# Substitutions at the interface of a minibinder and a PadR-family regulator

## The starting interface

The starting design was a 73-residue helical minibinder directed against a PadR-family transcriptional regulator from the TACK group of archaea. All structures and binding effects were evaluated computationally, and none was measured.

Target sequence: MIPMPRSYHGHGALRGLVLWVLSQSPANGAEIISTIEKMWWGLWRPSPGAVYPLLSSMAEEGVISRGPDGRYELTERGRRELEESYWVPQRKPMSVDVAIEELDGYVRYLEEVRGSGSLAGRGKRIAEIAERLRRLSEDA

Starting binder sequence: SSDDDLEELLRELERRFDAYMEAAFEFAKEQREAKRRGDTEEARRARAKLDDAMGNAMDIWFRIMKLKARMAQ

Backbone model:
Amino acid sequence: MIPMPRSYHGHGALRGLVLWVLSQSPANGAEIISTIEKMWWGLWRPSPGAVYPLLSSMAEEGVISRGPDGRYELTERGRRELEESYWVPQRKPMSVDVAIEELDGYVRYLEEVRGSGSLAGRGKRIAEIAERLRRLSEDA
Amino acid sequence: SSDDDLEELLRELERRFDAYMEAAFEFAKEQREAKRRGDTEEARRARAKLDDAMGNAMDIWFRIMKLKARMAQ
């Protein structure tokens, strides 16, 4: 029997890494992803579709706060969670709502990196994806 | 003694961490190979296995860090 794969999209280990990264310095979502990738020497890069919804949830819980420059910081509650918590991986089953959340996370990542010129030459591909999403919204 | 018990737990956690990291390296290799061949389905499956191995490794990594901090007191 093939076991259900553990998903790092849950609150467990990825949540702990976010807390740890922010304990070192404030960071926005793209900087958090880059820092985690560097921690693992490029071996593993968390997906924006998992990171950004997690950041939103953690901010709503009061564990992190977002400053005016878009960088997150740990709150005192977040520092206590890092020091005391045992991360238990939490798997979210794939669903329409989860898929939409992940799409939103990728869009937020692209918005954060566009100032660096990272979107140059990619407008057609983005427009094609946008048109497909528009058609999905019409069929709903 | 309790110090010996903690050191034995640490060594066991480190062995488990190393095993998951070794698996992660293998799955990352599988993903690179699949991408090079243009096999997008194999690449997606390999990525899922990599994510799972890394999730397990990271859970253990936090346990190791906490145990080491306790042992330094």
């Amino acid at each position: 029997m093939i076991p259900m794969p553990r998903s790092y999209h849950g609150h467990g280990a990825l949540r702990g890494l976010v807390l740890w990264v922010l304990s070192q310095s404030p960071a926005n979502g793209a900087e958090i992803i880059s820092t985690i990738e560097k921690m693992w020497w490029g071996l593993w890069r968390p997906s924006p579709g998992a990171v950004y919804p997690l950041l939103s949830s953690m901010a709503e819980e009061g564990v992190i706060s977002r400053g005016p420059d878009g960088r997150y910081e740990l709150t005192e509650r977040g520092r206590r969670e890092l020091e005391e918590s045992y991360w238990v991986p939490q798997r979210k089953p794939m669903s329409v709502d989860v898929a939409i959340e992940e799409l939103d996370g990728y869009v937020r990542y692209l918005e954060e990196v566009r100032g660096s010129g990272s979107l140059a030459g990619r407008g057609k591909r983005i427009a094609e994806i946008a048109e497909r999403l528009r058609r999905l919204s019409e069929d709903a | 003694s309790s110090d010996d018990d903690l050191e034995e737990l640490l060594r066991e956690l480190e062995r488990r961490f190393d095993a998951y990291m070794e698996a992660a390296f293998e799955f990352a290799k599988e993903q690179r190979e699949a991408k090079r061949r243009g096999d997008t389905e194999e690449a997606r499956r390999a990525r899922a296995k990599l994510d799972d191995a890394m999730g397990n490794a990271m859970d253990i990594w936090f346990r190791i860090m906490k145990l080491k901090a306790r042992m330094a007191q």

Binder helix 2 supplied most of the contacts. Its Leu50, Met54, Met58, Trp61, Phe62 and Met65 lay along a hydrophobic target surface that included Ala13, Leu17, Trp20, Trp40, Trp44 and Trp87. Its Arg47, Asp51 and Asp59 made polar contacts with target Arg45, Trp44 and Arg6, respectively. From binder helix 1, Phe17 and Met21 rested on target Trp40, and Phe25 on target Leu43.

Each variant was built on, and compared with, the best design so far, termed the incumbent. All substitutions were in the binder.

## The contact face of helix 2

For binding to the target, D52H with M54A was predicted to be detrimental. Binder Asp52 had lain against target Pro5, and Met54 had spanned target Trp40 and Trp44. The variant could not be placed with confidence. Alanine probably left the two rings poorly covered, although the histidine may also have contributed.

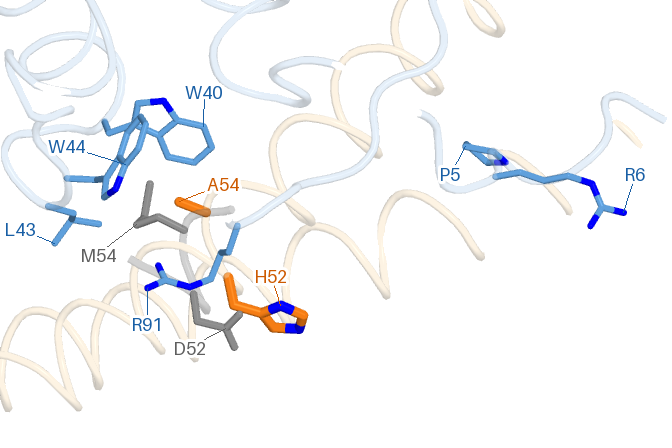
D52H and M54A near target Pro5, Trp40 and Trp44, with old side chains in gray, new ones in orange and target residues in blue. Only one of the repeated predictions is pictured each time, with dashes for its possible hydrogen bonds; only those that persist from model to model count as bonds in the text.

Predicted binding under N56S and F62V was impaired, and no reliable pose emerged. Binder Asn56 had contacted target Arg6, while Phe62 had covered target Gly16, Leu17 and Trp87. Glycine leaves room for a ring to lie close to a helix, and valine may have been too short to fill that space.

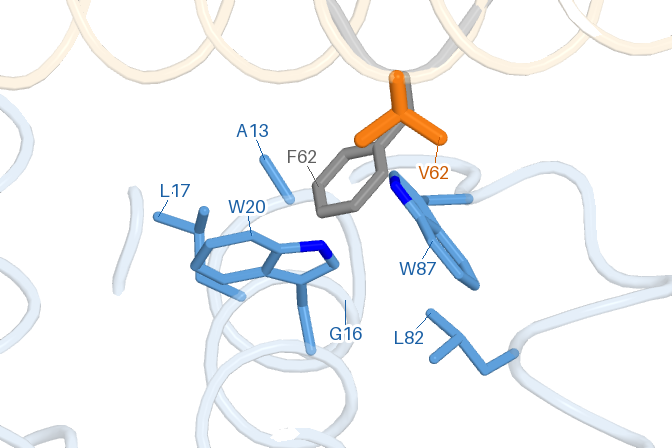
F62V, laid onto the incumbent's pose, near target Gly16, Leu17 and Trp87.

Taken together, N56G and D59E appeared binding-neutral in the model, and the incumbent was retained. Binder Gly56 lost the contact with target Arg6 and only grazed Tyr8. Binder position 59 exchanged a salt bridge to target Arg6 and packing on Pro89 for a hydrogen bond to Tyr8 and packing on Tyr8 and Trp87. The new contacts may have offset the old.

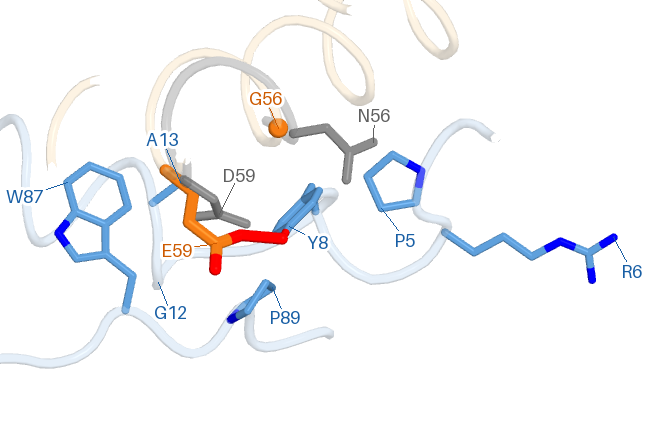
N56G and D59E near target Arg6, Tyr8, Trp87 and Pro89.

## The Leu43 and Trp44 loop and its surroundings

Binding after A24N was predicted to be weaker. Ala24, on binder helix 1, had only brushed target Leu43, and the variant had no dependable pose. So marginal a contact explains little, though asparagine is larger, more polar and less favorable in a helix than alanine.

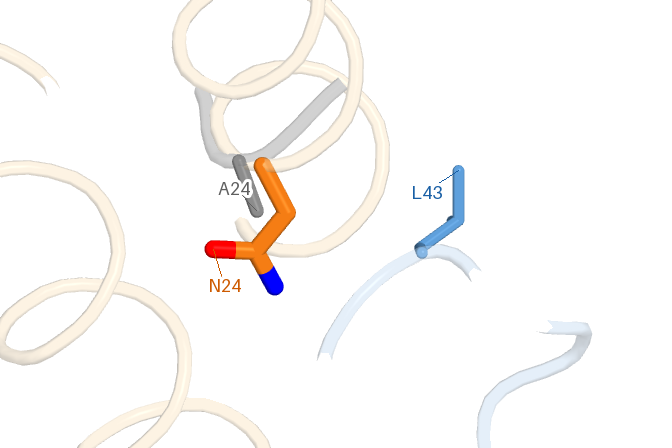
A24N beside target Leu43.

The pair R47Q and L50D was computed to be detrimental to binding, and its placement was uncertain. Binder Arg47 had hydrogen-bonded to the backbone of target Arg45, and Leu50 had rested on target Trp44. Glutamine has a shorter reach, while aspartate offers an indole ring a charge in place of a hydrocarbon surface. Either could have been responsible.

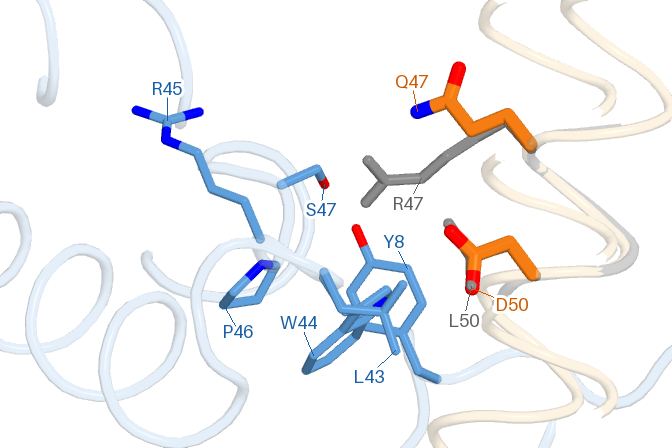
R47Q and L50D, laid onto the incumbent's pose, near target Trp44 and Arg45.

Under L50M and M58F, modelled binding was impaired and the pose was unresolved. Binder Leu50 had contacted target Trp44, and Met58 had sat among target Ala13, Leu17, Trp40 and Trp44. Both replacements were hydrophobic, which suggested a problem of shape, perhaps a rigid ring crowding the site at 58.

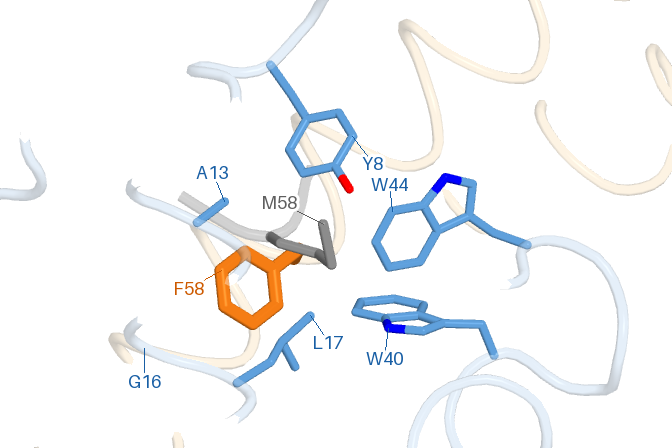
M58F among target Ala13, Leu17, Trp40 and Trp44.

Together, M21N and D52E appeared to disfavor binding in the model, which gave no trustworthy arrangement. Binder Met21 had packed on target Trp40, and Asp52 on target Pro5. Glutamate conserved the charge, so the short, polar asparagine was the likelier cause, although it was not tested alone.

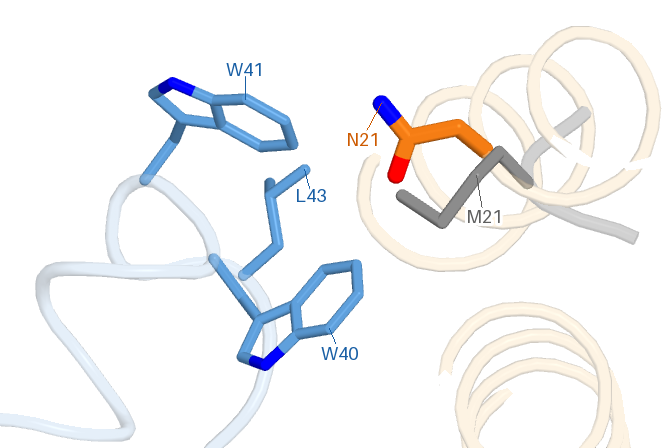
M21N near target Trp40, Trp41 and Leu43.

## The surface from Ala13 to Trp87

Predicted binding after R47E and M58E was weaker, with no well-defined pose. Glutamate at binder position 47 could not donate arginine's hydrogen bond to the target Arg45 backbone. At 58, it would have brought a charge among target Leu17, Trp40 and Trp44, where shedding water is probably costly.

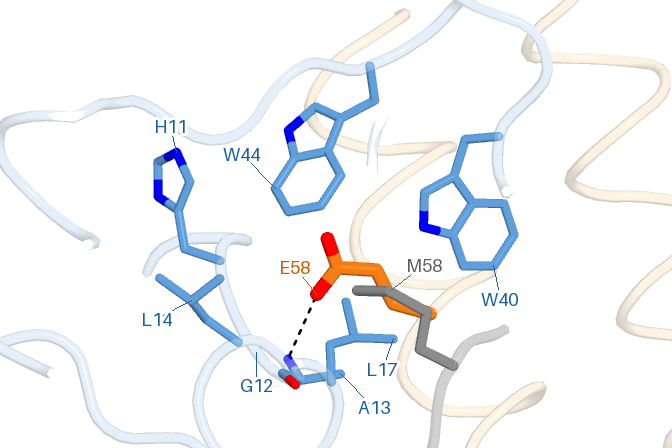
M58E near target Ala13, Leu17, Trp40 and Trp44.

For target binding, M58S with F62R was predicted to be detrimental. The variant was not placed reliably. Binder Met58 and Phe62, one turn apart, had jointly covered target Leu17 and its neighbors. A small hydroxyl and a charged side chain presumably matched this nonpolar patch poorly.

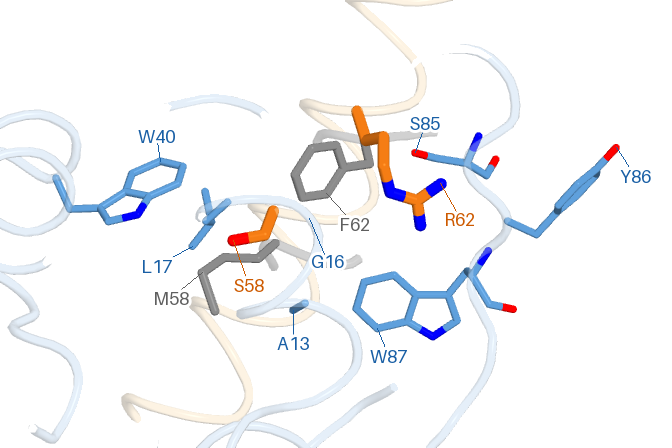
M58S and F62R near target Leu17, Trp40 and Trp87.

Binding under D59W and F62R was computed to be impaired, again without a settled pose. Tryptophan could not keep binder Asp59's salt bridge to target Arg6, and arginine removed the ring lying against target Gly16, Leu17 and Trp87. Both Arg62 variants thus fared poorly, but neither isolated that substitution.

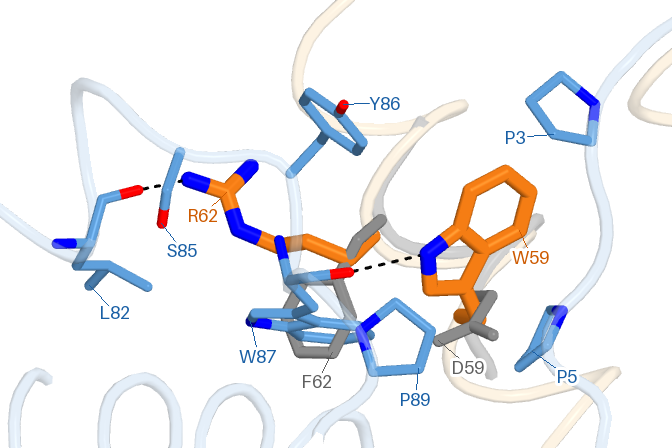
D59W and F62R near target Pro5, Trp87 and Pro89.

As a pair, D5E and G55L appeared to disfavor modelled binding. Binder Asp5 had made no consistent target contact, and Gly55 had scarcely reached target Ala13. The variant's pose was uncertain. Leucine may have lacked room in this sequence, one turn from binder Met58, but the contacts did not establish a cause.

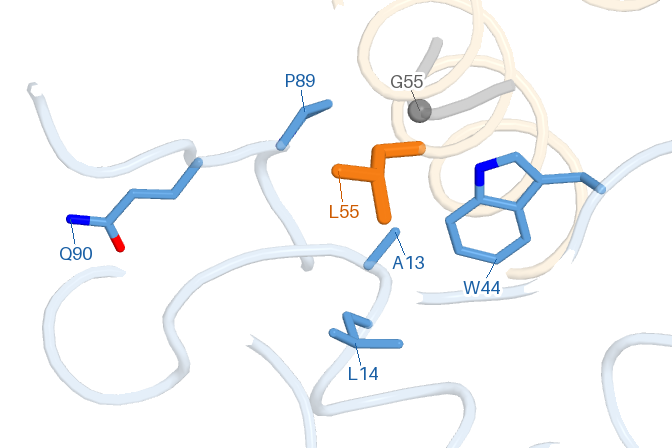
G55L near target Ala13, Leu14 and Trp44.

Predicted binding after F25V and F62W was about the same, and the incumbent stayed. Binder Val25 still met target Leu43. Binder Trp62 kept the contacts with target Gly16, Leu17 and Trp87 and added Trp20 and Leu82. The site seemed to accept a larger aromatic ring, although the pair brought no net gain.

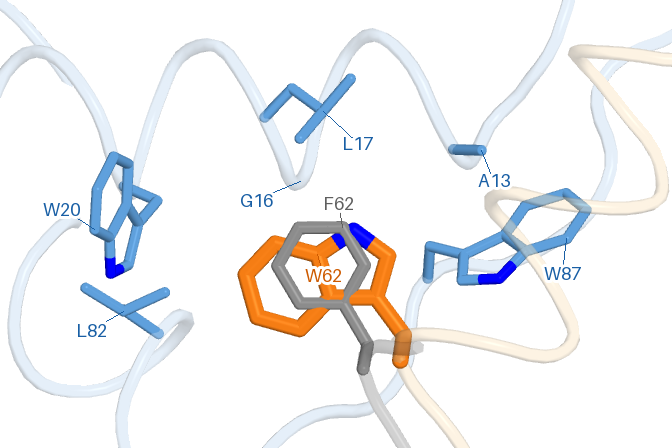
F62W among target Gly16, Leu17, Trp20, Leu82 and Trp87.

For binding to the target, M58V was predicted to be highly beneficial, and this variant became the incumbent. Binder Val58 kept the contacts with target Ala13, Leu17 and Trp40 but no longer reached Trp44. Because a lone substitution gained so much while touching less, fit probably mattered more than reach. A compact, less flexible hydrophobic side chain may have let the helix seat better, consistent with the poorer results for variants carrying phenylalanine, glutamate or serine here.

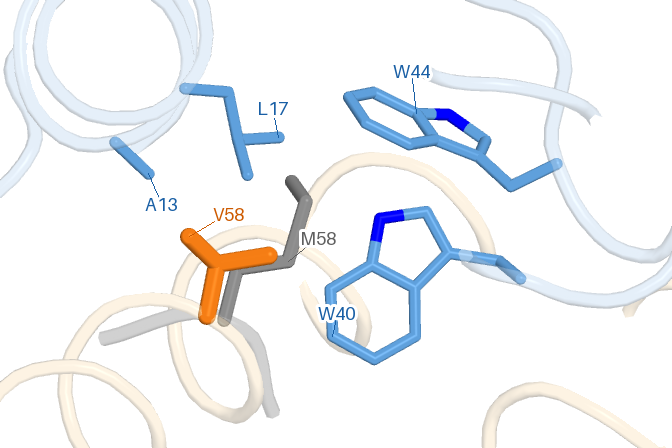
M58V among target Ala13, Leu17, Trp40 and Trp44.

## Both helices around Trp40 and Trp44

Modelled binding under M21Y and G55L was improved, and both were carried forward. The pose shifted, with binder position 21 moving from target Trp40 to Leu43 and binder Leu55 packing on target Ala13, Leu14 and Trp44. Binder Lys66 traded a hydrogen bond to the target Glu84 backbone for contact with Trp87.

G55L had earlier been part of a weaker variant that still carried Met58. Val58 may have freed space beside target Trp44 for the leucine, but the accompanying substitution also differed, so this remained an inference.

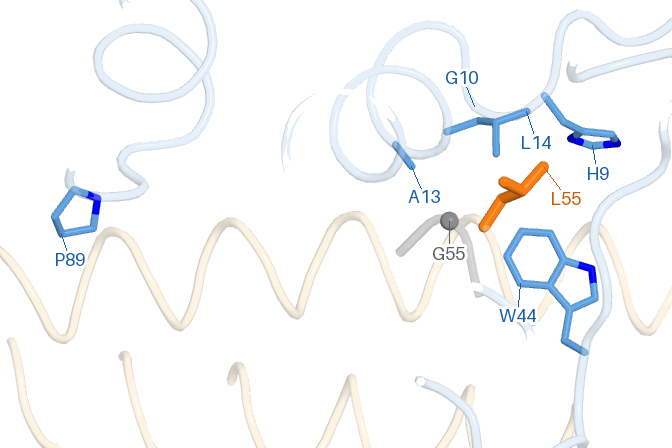
G55L near target Ala13, Leu14 and Trp44.

Taken on its own, Y21P appeared to disfavor binding strongly in the model. The binder shifted, and Pro21 met target Trp41 where Tyr21 had met Leu43. Binder Phe17 also gained contact with target Trp41, while Lys66 lost target Trp87. Proline lacks a backbone amide hydrogen and probably distorted helix 1, besides removing the aromatic ring.

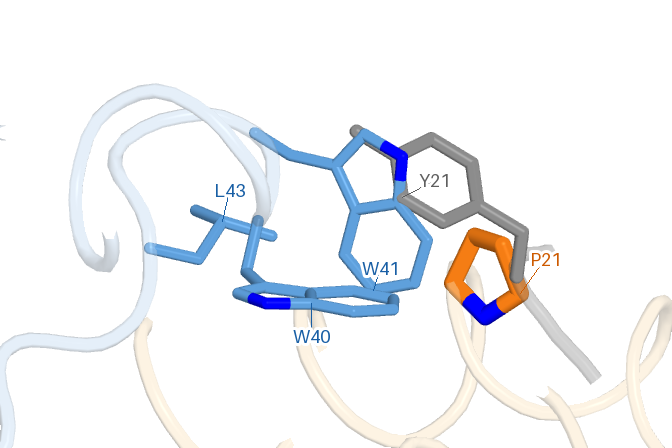
Y21P near target Trp40, Trp41 and Leu43.

Binding after D52S and V58M was predicted to be much weaker, and no credible pose was found. Binder Asp52 no longer had a persistent target contact, whereas Val58 had packed on target Ala13, Leu17 and Trp40. The return to methionine was the likelier cause, given the earlier effect of M58V alone and possible crowding with binder Leu55.

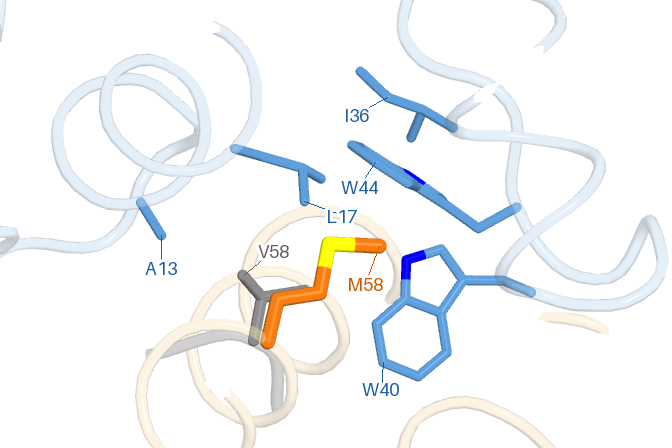
V58M near target Ala13, Leu17, Trp40 and Trp44.

The combination of F17M and D51Y was computed to be highly detrimental, leaving the pose undetermined. Binder Phe17 had packed on target Trp40, and Asp51 had hydrogen-bonded to target Trp44. Methionine lacks a flat aromatic face, and tyrosine is probably too long to reproduce the aspartate's bond. Their effects could not be separated.

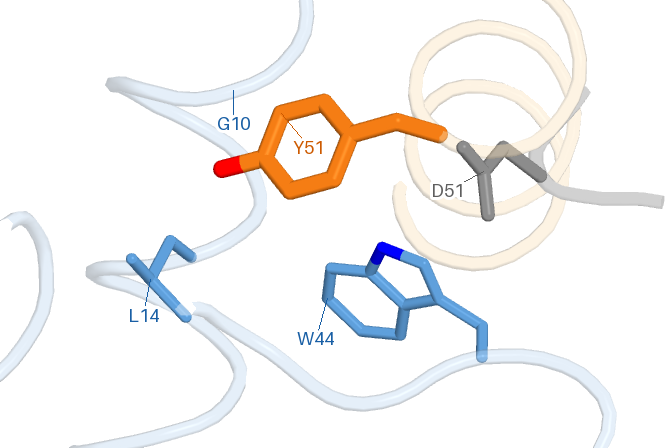
D51Y near target Gly10, Leu14 and Trp44.

## The edges of the interface

Under F25K and L67V, predicted binding was improved, and the variant became the incumbent. Binder Phe25 had by then only skimmed target Leu43, whereas Lys25 packed against it. Lysine can lay its methylene groups on a leucine while its charge stays in water, which may suit an edge position. Binder position 67 made no lasting target contact before or after, but an indirect contribution could not be excluded.

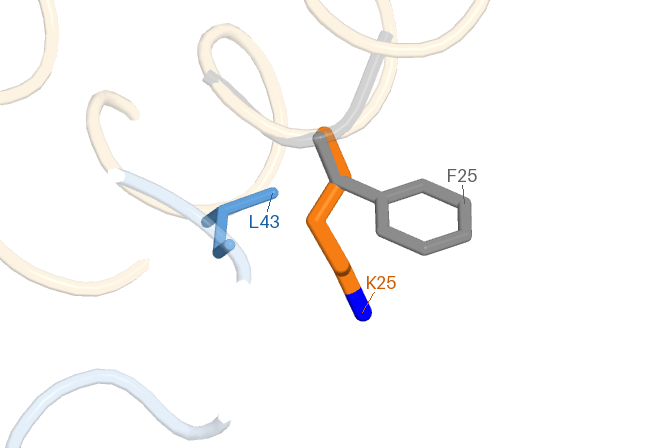
F25K beside target Leu43, with the previous binder laid onto the new pose.

In combination, A24V and M65R appeared to disfavor binding in the model, and neither was kept. Binder Val24 packed on target Leu43 and Arg65 on target Trp20, where the previous side chains had made only glancing contact. Binder Asp52 also gained a salt bridge to target Arg6. These added contacts did not explain the decline.

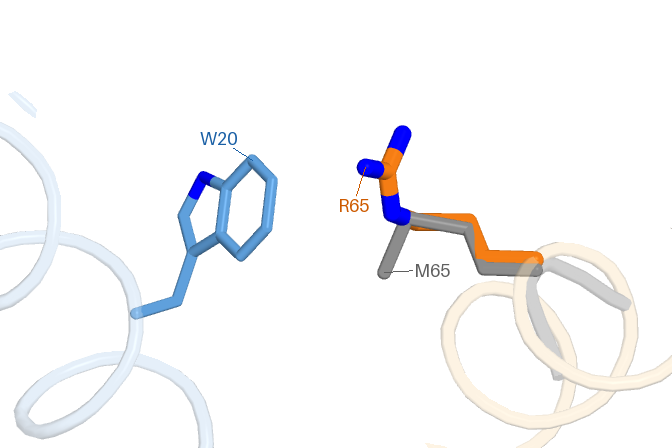
M65R beside target Trp20, with the previous binder laid onto the new pose.

## The assembled interface

The best design carried M21Y, F25K, G55L, M58V and L67V. It was predicted to bind far better than the starting design, with a confidently modelled interface.

Final binder sequence: SSDDDLEELLRELERRFDAYYEAAKEFAKEQREAKRRGDTEEARRARAKLDDAMLNAVDIWFRIMKVKARMAQ

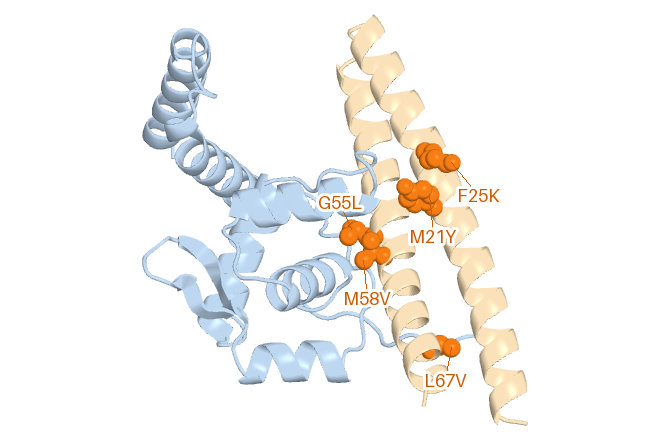
The final complex, with the target in pale blue, the binder in pale orange and side chains differing from the start as orange spheres.

The predictions favored a closely fitted hydrophobic face on binder helix 2. The clearest preference was for compact valine at 58, against target Ala13, Leu17 and Trp40. Alongside it, Leu55 covered target Ala13, Leu14 and Trp44, while Leu50 and Met54 also packed on Trp44. Position 62 appeared to need an aromatic ring over target Gly16, Leu17 and Trp87. Binder Trp61, never varied, lay against target Trp20, Met39 and Trp40.

Around this core, the favored design kept hydrogen bonds from binder Arg47 to the target Arg45 backbone and between binder Asp51 and target Trp44. On helix 1, it placed Phe17 on target Trp40, Tyr21 on Trp41 and Leu43, and Lys25 on Leu43.

The predictions argued against proline at binder position 21 and asparagine at 24. Largely on the evidence of paired substitutions, they also disfavored bulky or polar residues at 58, charges at 50 or 62, and shortened side chains at 54 or 62. Additional contacts at the edges did not by themselves ensure stronger predicted binding.